# Antibody variants against a carboxymuconolactone decarboxylase-like protein

The target is a carboxymuconolactone decarboxylase-like domain-containing protein from Pseudomonadota.

Target sequence: MTTLNIHPKKHLPESIHYLYQVHQNILDLDLIARSLYHLVLLRASQINGCAFCVKMHIAEALADGEVQSRLDRLVVWRHCNDYTDQEKAAFAWVEALTTLHALTDYEPLRITLLKYFSEPQISALTLLIGMINLWNRIAISQH

Starting antibody Fv, with VH and VL each numbered sequentially: VH: QVQLVQSGAEVKKPGASVKVSCKAFGYTLIFYELHWVRQAPGQGLEWVGWINVYNGRTNYAQKFQGRVTMTRDTSISTAYMELSRLRSDDTAVYYCARVWGLYENLVIWGQGTMVTVSS VL: DIQMTQSPSSVSASVGDRVTIACRASESIGKSLNWYQQRPGKAPQLLIYAARFLYSGVPSRFSGSGSGTDFTLTINSLQPEDFATYYCQQFLSDESTFGGGTKLEIK

The two are predicted to dock like this:
């Protein structure tokens, strides 16, 4: 008898509960628009290669009124007119904090973010990026 | 609002099969595990199994191995449970229930489908 | 598989009473236990997750405790809507199992 998957949620339900509560606390602050929230989570999931997460975030975005074309082109967001400058600033931040490189200069990215977001909003965005990266790792570990 | 709607009541003879459907509204079916739980008249809840609606993987209670098949059709947001070689003690209300988020809790339940097996 | 034993199988109580329902697992399940309420003719509803966390909208008169093999559900100051059947469920093993249920009846 062999278990191919190990499920942290089955063995450590209290820890998973507290992680979910942190996630909900960030959302309850209402600092990040719901449309941007879905795109941020989707973009990180694409970078990390979590197929389940990508499908989930696409479906949740569509349920909240997002259009399919914006979801399809997110992987090439730099070269599309489908997104606002505010959204593009957030996508750059997602990429920089999801694929960490030792030589990345984060200051120009923060300067750009400050054109469109307050410091509390940037803090919430940063925590959400951390949270989705954590959820991506948990989900991938169970597949 | 997320909702699970099941197919209507069934009356079957011993030895037959039944296929119960569970259609999801307000979200896609793909997200998470969908569980099936049954309840014989006047009895407690009995777990039948689950299907991972993302990849089609299933896990069945030992009691139902070889008699139950769970499937899904993601294009119509519908899952199915088929129970074969029915016996009178398979008479029960069959529920589908969905796990919410990454929790292992059954938050959203269908209305139940009565399956009656009688000669 | 992991067997779940509930006690008592039924209890009679009055509005305002405090009731405790027990659930015992055949082997340690840590905190991997849920509690459900089922009113007659209705689907079950989640009350408590991971032995002690109240699901959203559940009144604070409900509480859960325990770890390992021994768990309790407590209802303080019973209300008329609390007369229902209560089930525990373990979700640690691949084959999830429910307790036999505890029917709470008005005295």
């Amino acid at each position: 008898m062999t278990t191919l998957n190990i499920h942290p949620k089955k063995h450590l339900p209290e820890s998973i509960h507290y992680l979910y509560q942190v996630h909900q606390n960030i959302l309850d602050l209402d600092l990040i628009a719901r449309s941007l929230y879905h795109l941020v989570l989707l973009r990180a999931s694409q970078i990390n290669g979590c197929a389940f997460c990508v499908k989930m975030h696409i479906a949740e975005a569509l349920a909240d009124g997002e259009v399919q074309s914006r979801l399809d082109r997110l992987v090439v967001w730099r070269h599309c007119n489908d997104y606002t400058d505010q959204e593009k600033a957030a996508f750059a931040w997602v990429e920089a904090l999801t694929t960490l490189h030792a030589l990345t200069d984060y200051e120009p990215l923060r300067i750009t973010l400050l054109k469109y977001f307050s410091e509390p909003q940037i803090s919430a965005l940063t925590l959400l990026i951390g949270m989705i990266n954590l959820w991506n790792r948990i989900a991938i570990s169970q597949h | 609002q997320v909702q699970l709607v099941q197919s209507g009541a069934e009356v079957k003879k011993p030895g037959a099969s039944v296929k119960v459907s569970c259609k999801a509204f307000g979200y896609t079916l793909i997200f998470y595990e969908l569980h099936w739980v049954r309840q014989a008249p006047g009895q407690g809840l009995e777990w039948v199994g689950w299907i991972n609606v993302y990849n089609g993987r299933t896990n069945y209670a030992q009691k139902f191995q070889g008699r139950v098949t769970m499937t899904r059709d993601t294009s119509i947001s519908t899952a199915y449970m088929e129970l074969s070689r029915l016996r009178s003690d398979d008479t029960a209300v069959y529920y589908c229930a969905r796990v919410w988020g990454l929790y292992e809790n059954l938050v959203i339940w269908g209305q139940g489908t009565m399956v009656t097996v009688s000669s | 598989d992991i067997q779940m034993t509930q006690s008592p199988s039924s209890v009679s109580a009055s509005v305002g009473d405090r009731v405790t329902i027990a659930c015992r697992a055949s082997e340690s399940i840590g905190k991997s236990l849920n509690w459900y309420q089922q009113r007659p003719g209705k689907a079950p509803q989640l009350l408590i997750y991971a032995a002690r966390f109240l699901y959203s909208g559940v009144p604070s008169r409900f509480s859960g405790s325990g770890s390992g093999t021994d768990f309790t559900l407590t209802i303080n100051s019973l209300q008329p809507e609390d007369f229902a059947t209560y089930y525990c469920q373990q979700f640690l093993s691949d084959e999830s199992t429910f307790g036999g249920g505890t029917k709470l009846e008005i005295k």

None of these antibodies has been made or tested, so every structure and binding effect is a prediction.

## VH tyrosine 32 to leucine and tyrosine 54 to lysine

The starting design is our first template. Its VH Tyr32 rests against target Phe52 and Met56, while VH Tyr54 touches target Ala51, Phe52 and Lys55 and hydrogen-bonds to the Phe52 backbone. The predicted outcome of replacing them with leucine and lysine is a large loss of binding.

The mutant has no reliable modelled pose, so its contacts are unknown. Removing two rings from one patch may be costly, and the new lysine may repel target Lys55.

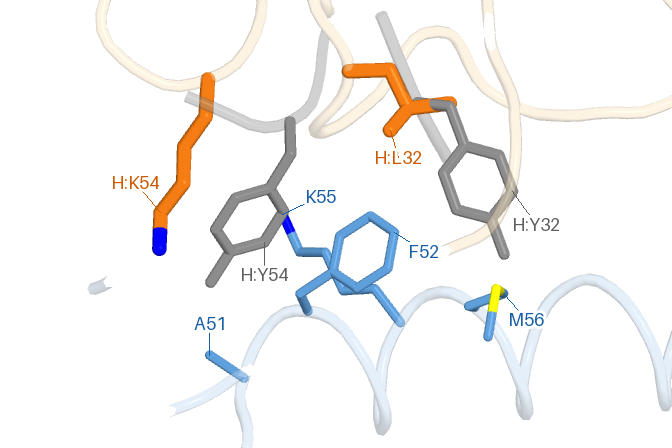
VH tyrosine 32 to leucine and tyrosine 54 to lysine, with old side chains gray, new ones orange, and target Ala51, Phe52, Lys55 and Met56 blue. Throughout, dashed lines are the polar contacts of just the one model drawn; the description keeps to bonds found in a majority of the models.

## VL arginine 52 to methionine

VL Arg52 forms a salt bridge with target Glu14 and a hydrogen bond with target Tyr18. Prediction places the methionine mutant about level with the template.

Methionine only grazes Glu14, and several VH contacts shift. VL Lys31 also pairs with that glutamate, which may make the arginine dispensable.

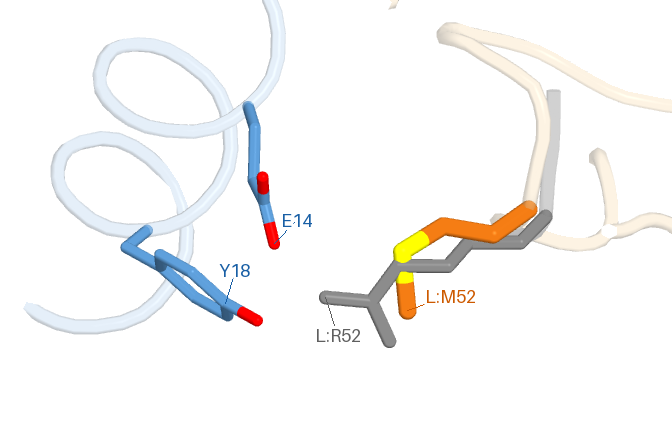
VL arginine 52 to methionine, beside target Glu14 and Tyr18.

## VH tyrosine 32 to glycine and tyrosine 103 to arginine

VH Tyr32 touches target Phe52 and Met56, and VH Tyr103, in CDR-H3, lies against target Ile16, His17 and Tyr20. Glycine and arginine in their places leave a binder predicted to be about equally good.

Glycine hardly reaches Phe52, and arginine keeps only Tyr20. New contacts may compensate: VH Glu33 pairs with target Lys9, and VH Leu102 engages target Tyr20 and Ile138. The ring at VH 32 appears inessential in this setting.

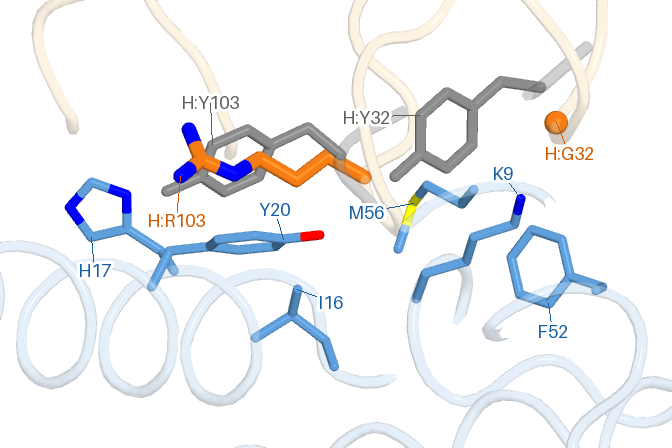
VH tyrosine 32 to glycine and tyrosine 103 to arginine, with target Ile16, His17, Tyr20, Phe52 and Met56.

## VL phenylalanine 91 to glutamine

VL Phe91, in CDR-L3, sits against target Lys10 and Pro13. Given glutamine here, the antibody is expected to bind much as before.

Glutamine just brushes Lys10, while VL Tyr49 gains a hydrogen bond to target His17. Either the ring contributes little or that bond offsets its loss.

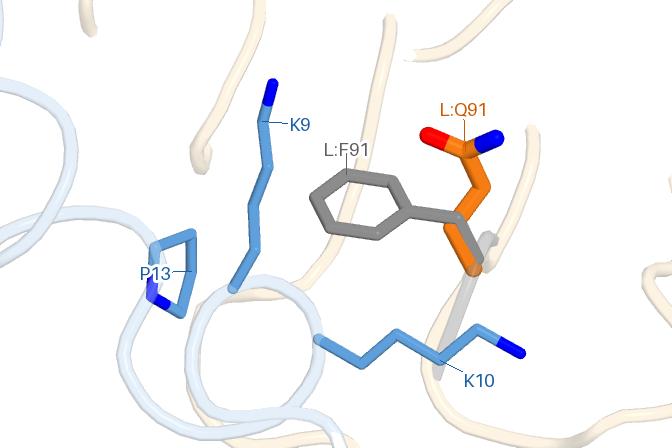
VL phenylalanine 91 to glutamine, near target Lys9, Lys10 and Pro13.

## VH tryptophan 100 to histidine and tyrosine 103 to leucine

VH Trp100 has no lasting contact with the target, whereas VH Tyr103 touches target Ile16, His17 and Tyr20. With histidine and leucine at these positions, predicted affinity increases, and the mutant becomes the template.

VH His100 now meets Tyr20, and VH Leu103 keeps Ile16 and His17. Between them, the VH Gly101 backbone hydrogen-bonds to target Lys9, and VH Leu102 reaches Tyr20. Smaller side chains may let the loop settle more closely, though neither replacement can be credited alone.

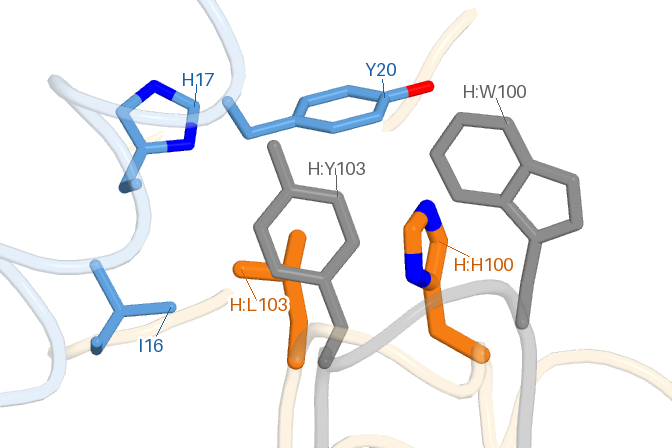
VH tryptophan 100 to histidine and tyrosine 103 to leucine, with target Ile16, His17 and Tyr20.

## VH isoleucine 30 to glutamate

VH Ile30, in CDR-H1, leans on target Lys55. The computed result of replacing it with glutamate is a gain in binding, and the replacement joins the template.

Glutamate keeps that contact and adds a salt bridge, probably because its methylene groups can lie along the lysine while its carboxylate meets the charged tip. VH Glu33 also gains a salt bridge with target Lys9.

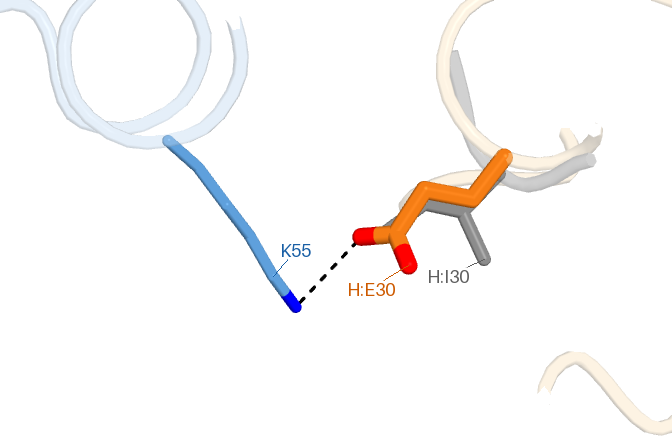
VH isoleucine 30 to glutamate, beside target Lys55.

## VH glutamate 104 to valine

VH Glu104 touches target Lys9 and Lys10 and forms a salt bridge with the former. In predicted binding, the valine mutant ranks alongside the template.

Valine retains only the packing against Lys9. With VH Glu33 still paired to that lysine, the lost bridge may matter little.

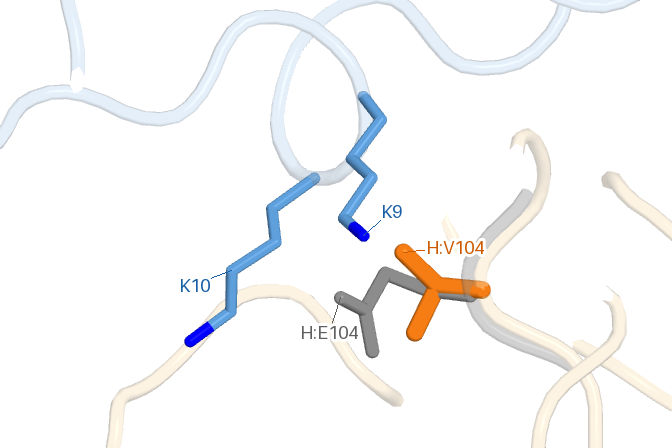
VH glutamate 104 to valine, with target Lys9 and Lys10.

## VH phenylalanine 31 to leucine and tyrosine 54 to arginine

In the current template, VH Phe31 spans target Phe52, Lys55, Met56 and Ala59, and VH Tyr54 touches Phe52. Changing them to leucine and arginine leaves a much weaker predicted binder.

Leucine loses Ala59, arginine finds no stable partner, and the bridge from VH Glu33 to target Lys9 disappears. Both mutants with a positive charge at VH 54 fare badly, which suggests a poor match near Lys55, but each also removes another ring.

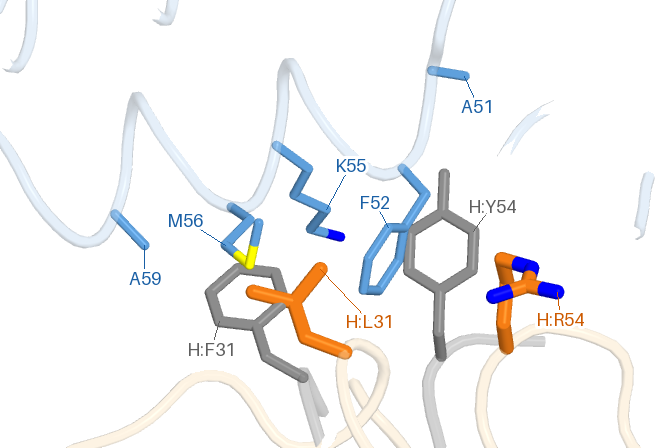
VH phenylalanine 31 to leucine and tyrosine 54 to arginine, with target Ala51, Phe52, Lys55, Met56 and Ala59.

## VH phenylalanine 31 to isoleucine and histidine 100 to tryptophan

VH Phe31 covers that same helical patch, and VH His100 contacts target Tyr20. If the antibody is given isoleucine and tryptophan here, it is expected to bind worse.

Isoleucine reaches only target Phe52 and Met56. Tryptophan still touches Tyr20, but neighboring contacts rearrange: VH Gly101 loses its bond to target Lys9, and VH Leu103 trades target His17 for Tyr20. Either reduced coverage or a crowded loop could be responsible.

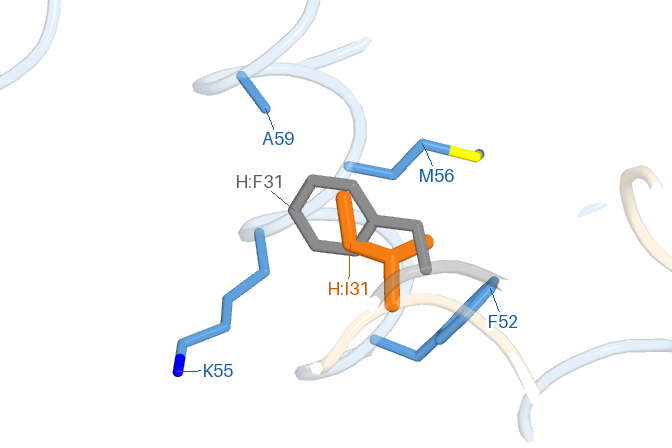
VH phenylalanine 31 to isoleucine, with target Phe52, Lys55, Met56 and Ala59.

## VH phenylalanine 31 to glutamate

This time VH Phe31, with its contacts to target Phe52, Lys55, Met56 and Ala59, is replaced alone. With glutamate there, modelled affinity falls sharply relative to the template.

Glutamate merely skims Phe52 and Ala59, and CDR-H3 loses contacts with target Lys9, His17 and Tyr20. The charge that suits VH 30 faces a largely nonpolar surface one position along, where it probably cannot repay the cost of shedding water.

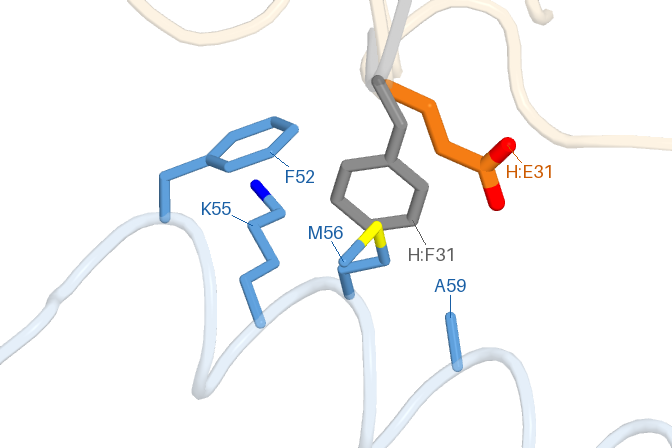
VH phenylalanine 31 to glutamate, with target Phe52, Lys55, Met56 and Ala59.

## VH leucine 102 to glutamine and VL phenylalanine 53 to valine

VH Leu102 lies against target Tyr20 and Trp135, while VL Phe53 covers target Glu14, His17 and Tyr18. The predicted outcome of introducing glutamine and valine is a loss of binding.

Glutamine gives up the packing and makes a backbone hydrogen bond to Tyr20. Valine keeps only His17, and VH His100 and Gly101 lose their contacts too. Thinner nonpolar packing is a plausible cause, at either site or both.

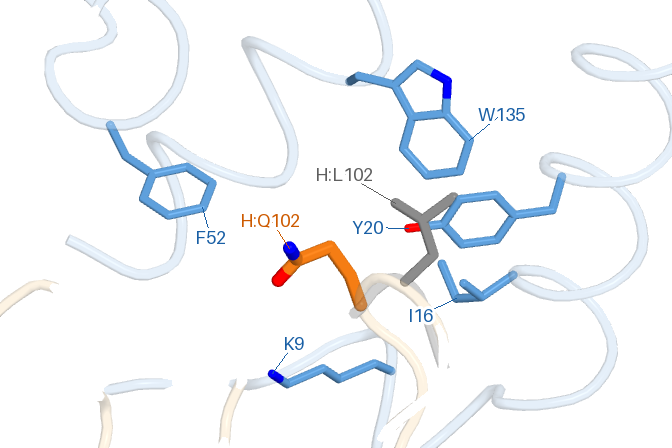
VH leucine 102 to glutamine, with target Lys9, Ile16, Tyr20, Phe52 and Trp135.

## VH leucine 102 to valine and VL serine 32 to alanine

Valine shortens the VH side chain touching target Tyr20 and Trp135, and alanine removes the VL hydroxyl that bonds to the backbone of target Lys10. Computed binding puts this mutant roughly level with the template.

Valine keeps both aromatic partners, suggesting that a smaller side chain suffices. Alanine makes only glancing contact, and VH Glu33 and Glu104 lose their bridges to target Lys9. A new hydrogen bond from VH His100 to Tyr20 and contact between VL Leu92 and Lys10 may make up the difference.

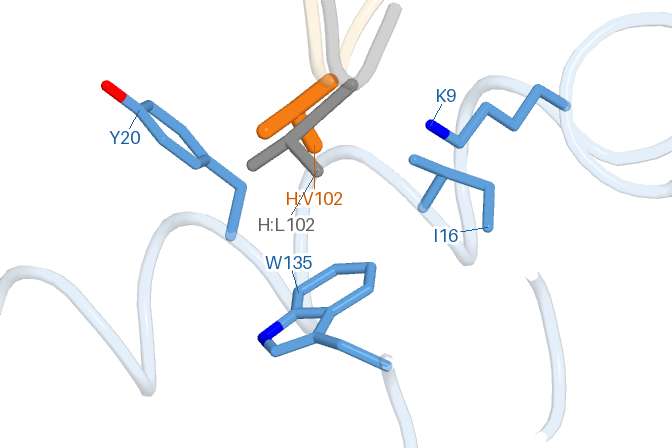
VH leucine 102 to valine, with target Lys9, Ile16, Tyr20 and Trp135.

## VH glutamate 33 to aspartate and VL leucine 92 to isoleucine

VH Glu33 pairs with target Lys9, and VL Leu92 touches target His11. Aspartate and isoleucine leave the antibody about as strong a binder in prediction.

Both contacts survive, probably because each replacement preserves the chemistry. Among other shifts, VL Ile92 adds a backbone hydrogen bond to target Asn5, while VH Gly101 loses its bond to Lys9.

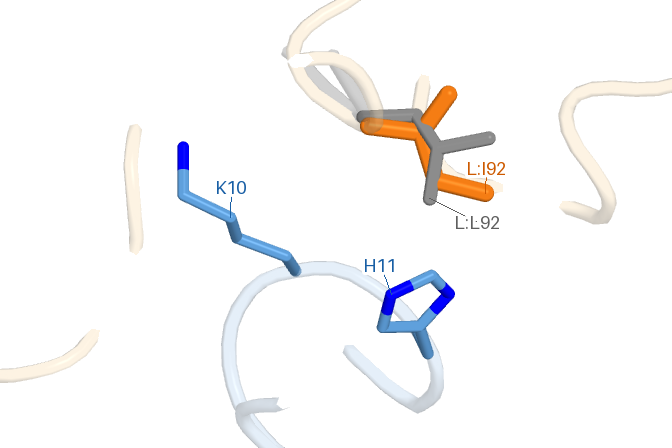
VL leucine 92 to isoleucine, beside target Lys10 and His11.

## VL arginine 52 to glutamine and phenylalanine 53 to proline

In CDR-L2, VL Arg52 bonds to target Glu14 and Tyr18, and VL Phe53 rests on both of them and on target His17. Given glutamine and proline instead, the antibody is predicted to bind less well.

Glutamine makes no consistent contact, and proline keeps only His17. The earlier tolerance of methionine at VL 52 points toward the missing ring or proline's backbone constraint, although this pair does not isolate the cause.

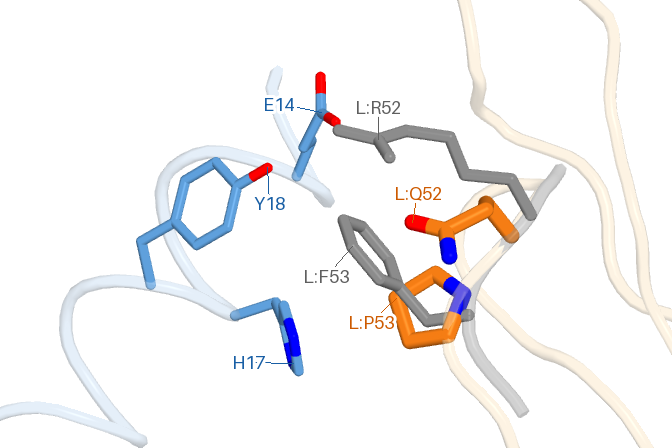
VL arginine 52 to glutamine and phenylalanine 53 to proline, with target Glu14, His17 and Tyr18.

## VH valine 99 to aspartate and leucine 102 to threonine

VH Val99 makes no persistent contact with the target, and VH Leu102 touches target Tyr20 and Trp135. Following replacement with aspartate and threonine, predicted affinity rises, and both are carried into the template.

VH Asp99 forms a salt bridge with target Lys9, joining VH Glu33 and Glu104. Threonine, similar to valine in shape, keeps both aromatic contacts. The added charge pair is a plausible explanation, but the two replacements are not tested separately.

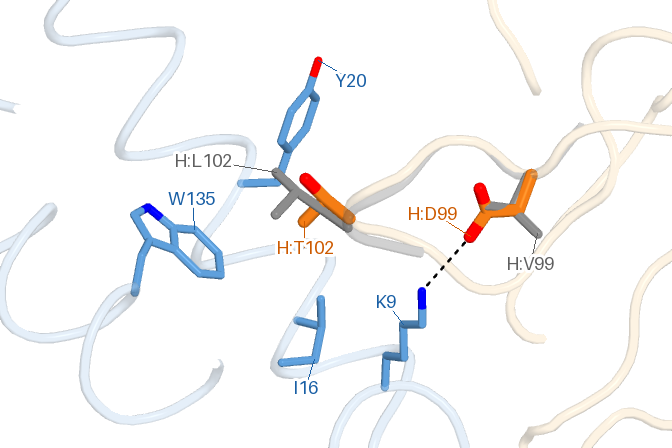
VH valine 99 to aspartate and leucine 102 to threonine, with target Lys9, Ile16, Tyr20 and Trp135.

## VH leucine 103 to tyrosine and VL phenylalanine 91 to tyrosine

VH Leu103 contacts target Ile16 and His17, and VL Phe91 contacts target Lys10 and Pro13. The modelled outcome of placing tyrosine at both is no real change in binding, so the template stays.

Both tyrosines keep those partners. VH Tyr103 adds target Tyr20, and VL Leu92 and Asp94 reach target Asn5. The contacts do not explain why these additions bring no benefit.

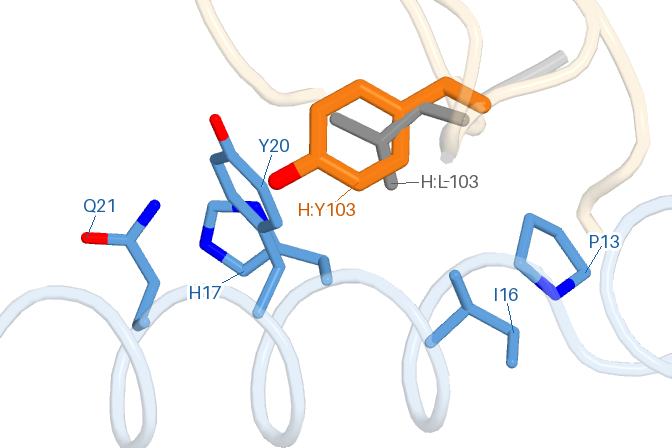
VH leucine 103 to tyrosine, with target Pro13, Ile16, His17, Tyr20 and Gln21.

## The best design and what the target wants

The best design carries five VH replacements: isoleucine 30 to glutamate, valine 99 to aspartate, tryptophan 100 to histidine, leucine 102 to threonine and tyrosine 103 to leucine. Its interface is confidently modelled, and it is predicted to bind far better than the start.

Final sequence: VH: QVQLVQSGAEVKKPGASVKVSCKAFGYTLEFYELHWVRQAPGQGLEWVGWINVYNGRTNYAQKFQGRVTMTRDTSISTAYMELSRLRSDDTAVYYCARDHGTLENLVIWGQGTMVTVSS VL: DIQMTQSPSSVSASVGDRVTIACRASESIGKSLNWYQQRPGKAPQLLIYAARFLYSGVPSRFSGSGSGTDFTLTINSLQPEDFATYYCQQFLSDESTFGGGTKLEIK

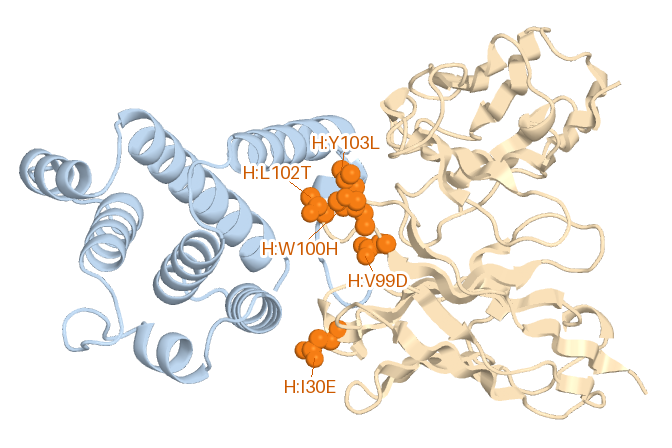
The whole final complex, with the target pale blue, the antibody pale orange and side chains that differ from the start as orange spheres.

The predictions favor aromatic side chains against the target's helices. The clearest case is VH Phe31, over target Phe52, Met56 and Ala59. Paired replacements also support keeping VH Tyr54 beside target Phe52, and VL Phe53 across target Glu14, His17 and Tyr18.

They also favor acids near the target's lysines, with VH Glu30 at Lys55 and an acidic group including VH Asp99 around Lys9, although not every salt bridge is needed. In CDR-H3, the preferred combination is VH His100, Thr102 and Leu103, which together cover target Ile16, His17, Tyr20 and Trp135. VL 52, VL 91 and VH 104 each tolerate the single replacement tried.

Above all, the predictions argue against an acid at VH 31. With less certainty, they also argue against a positive charge at VH 54 and against trading the ring at VH 31 or VL 53 for a smaller side chain.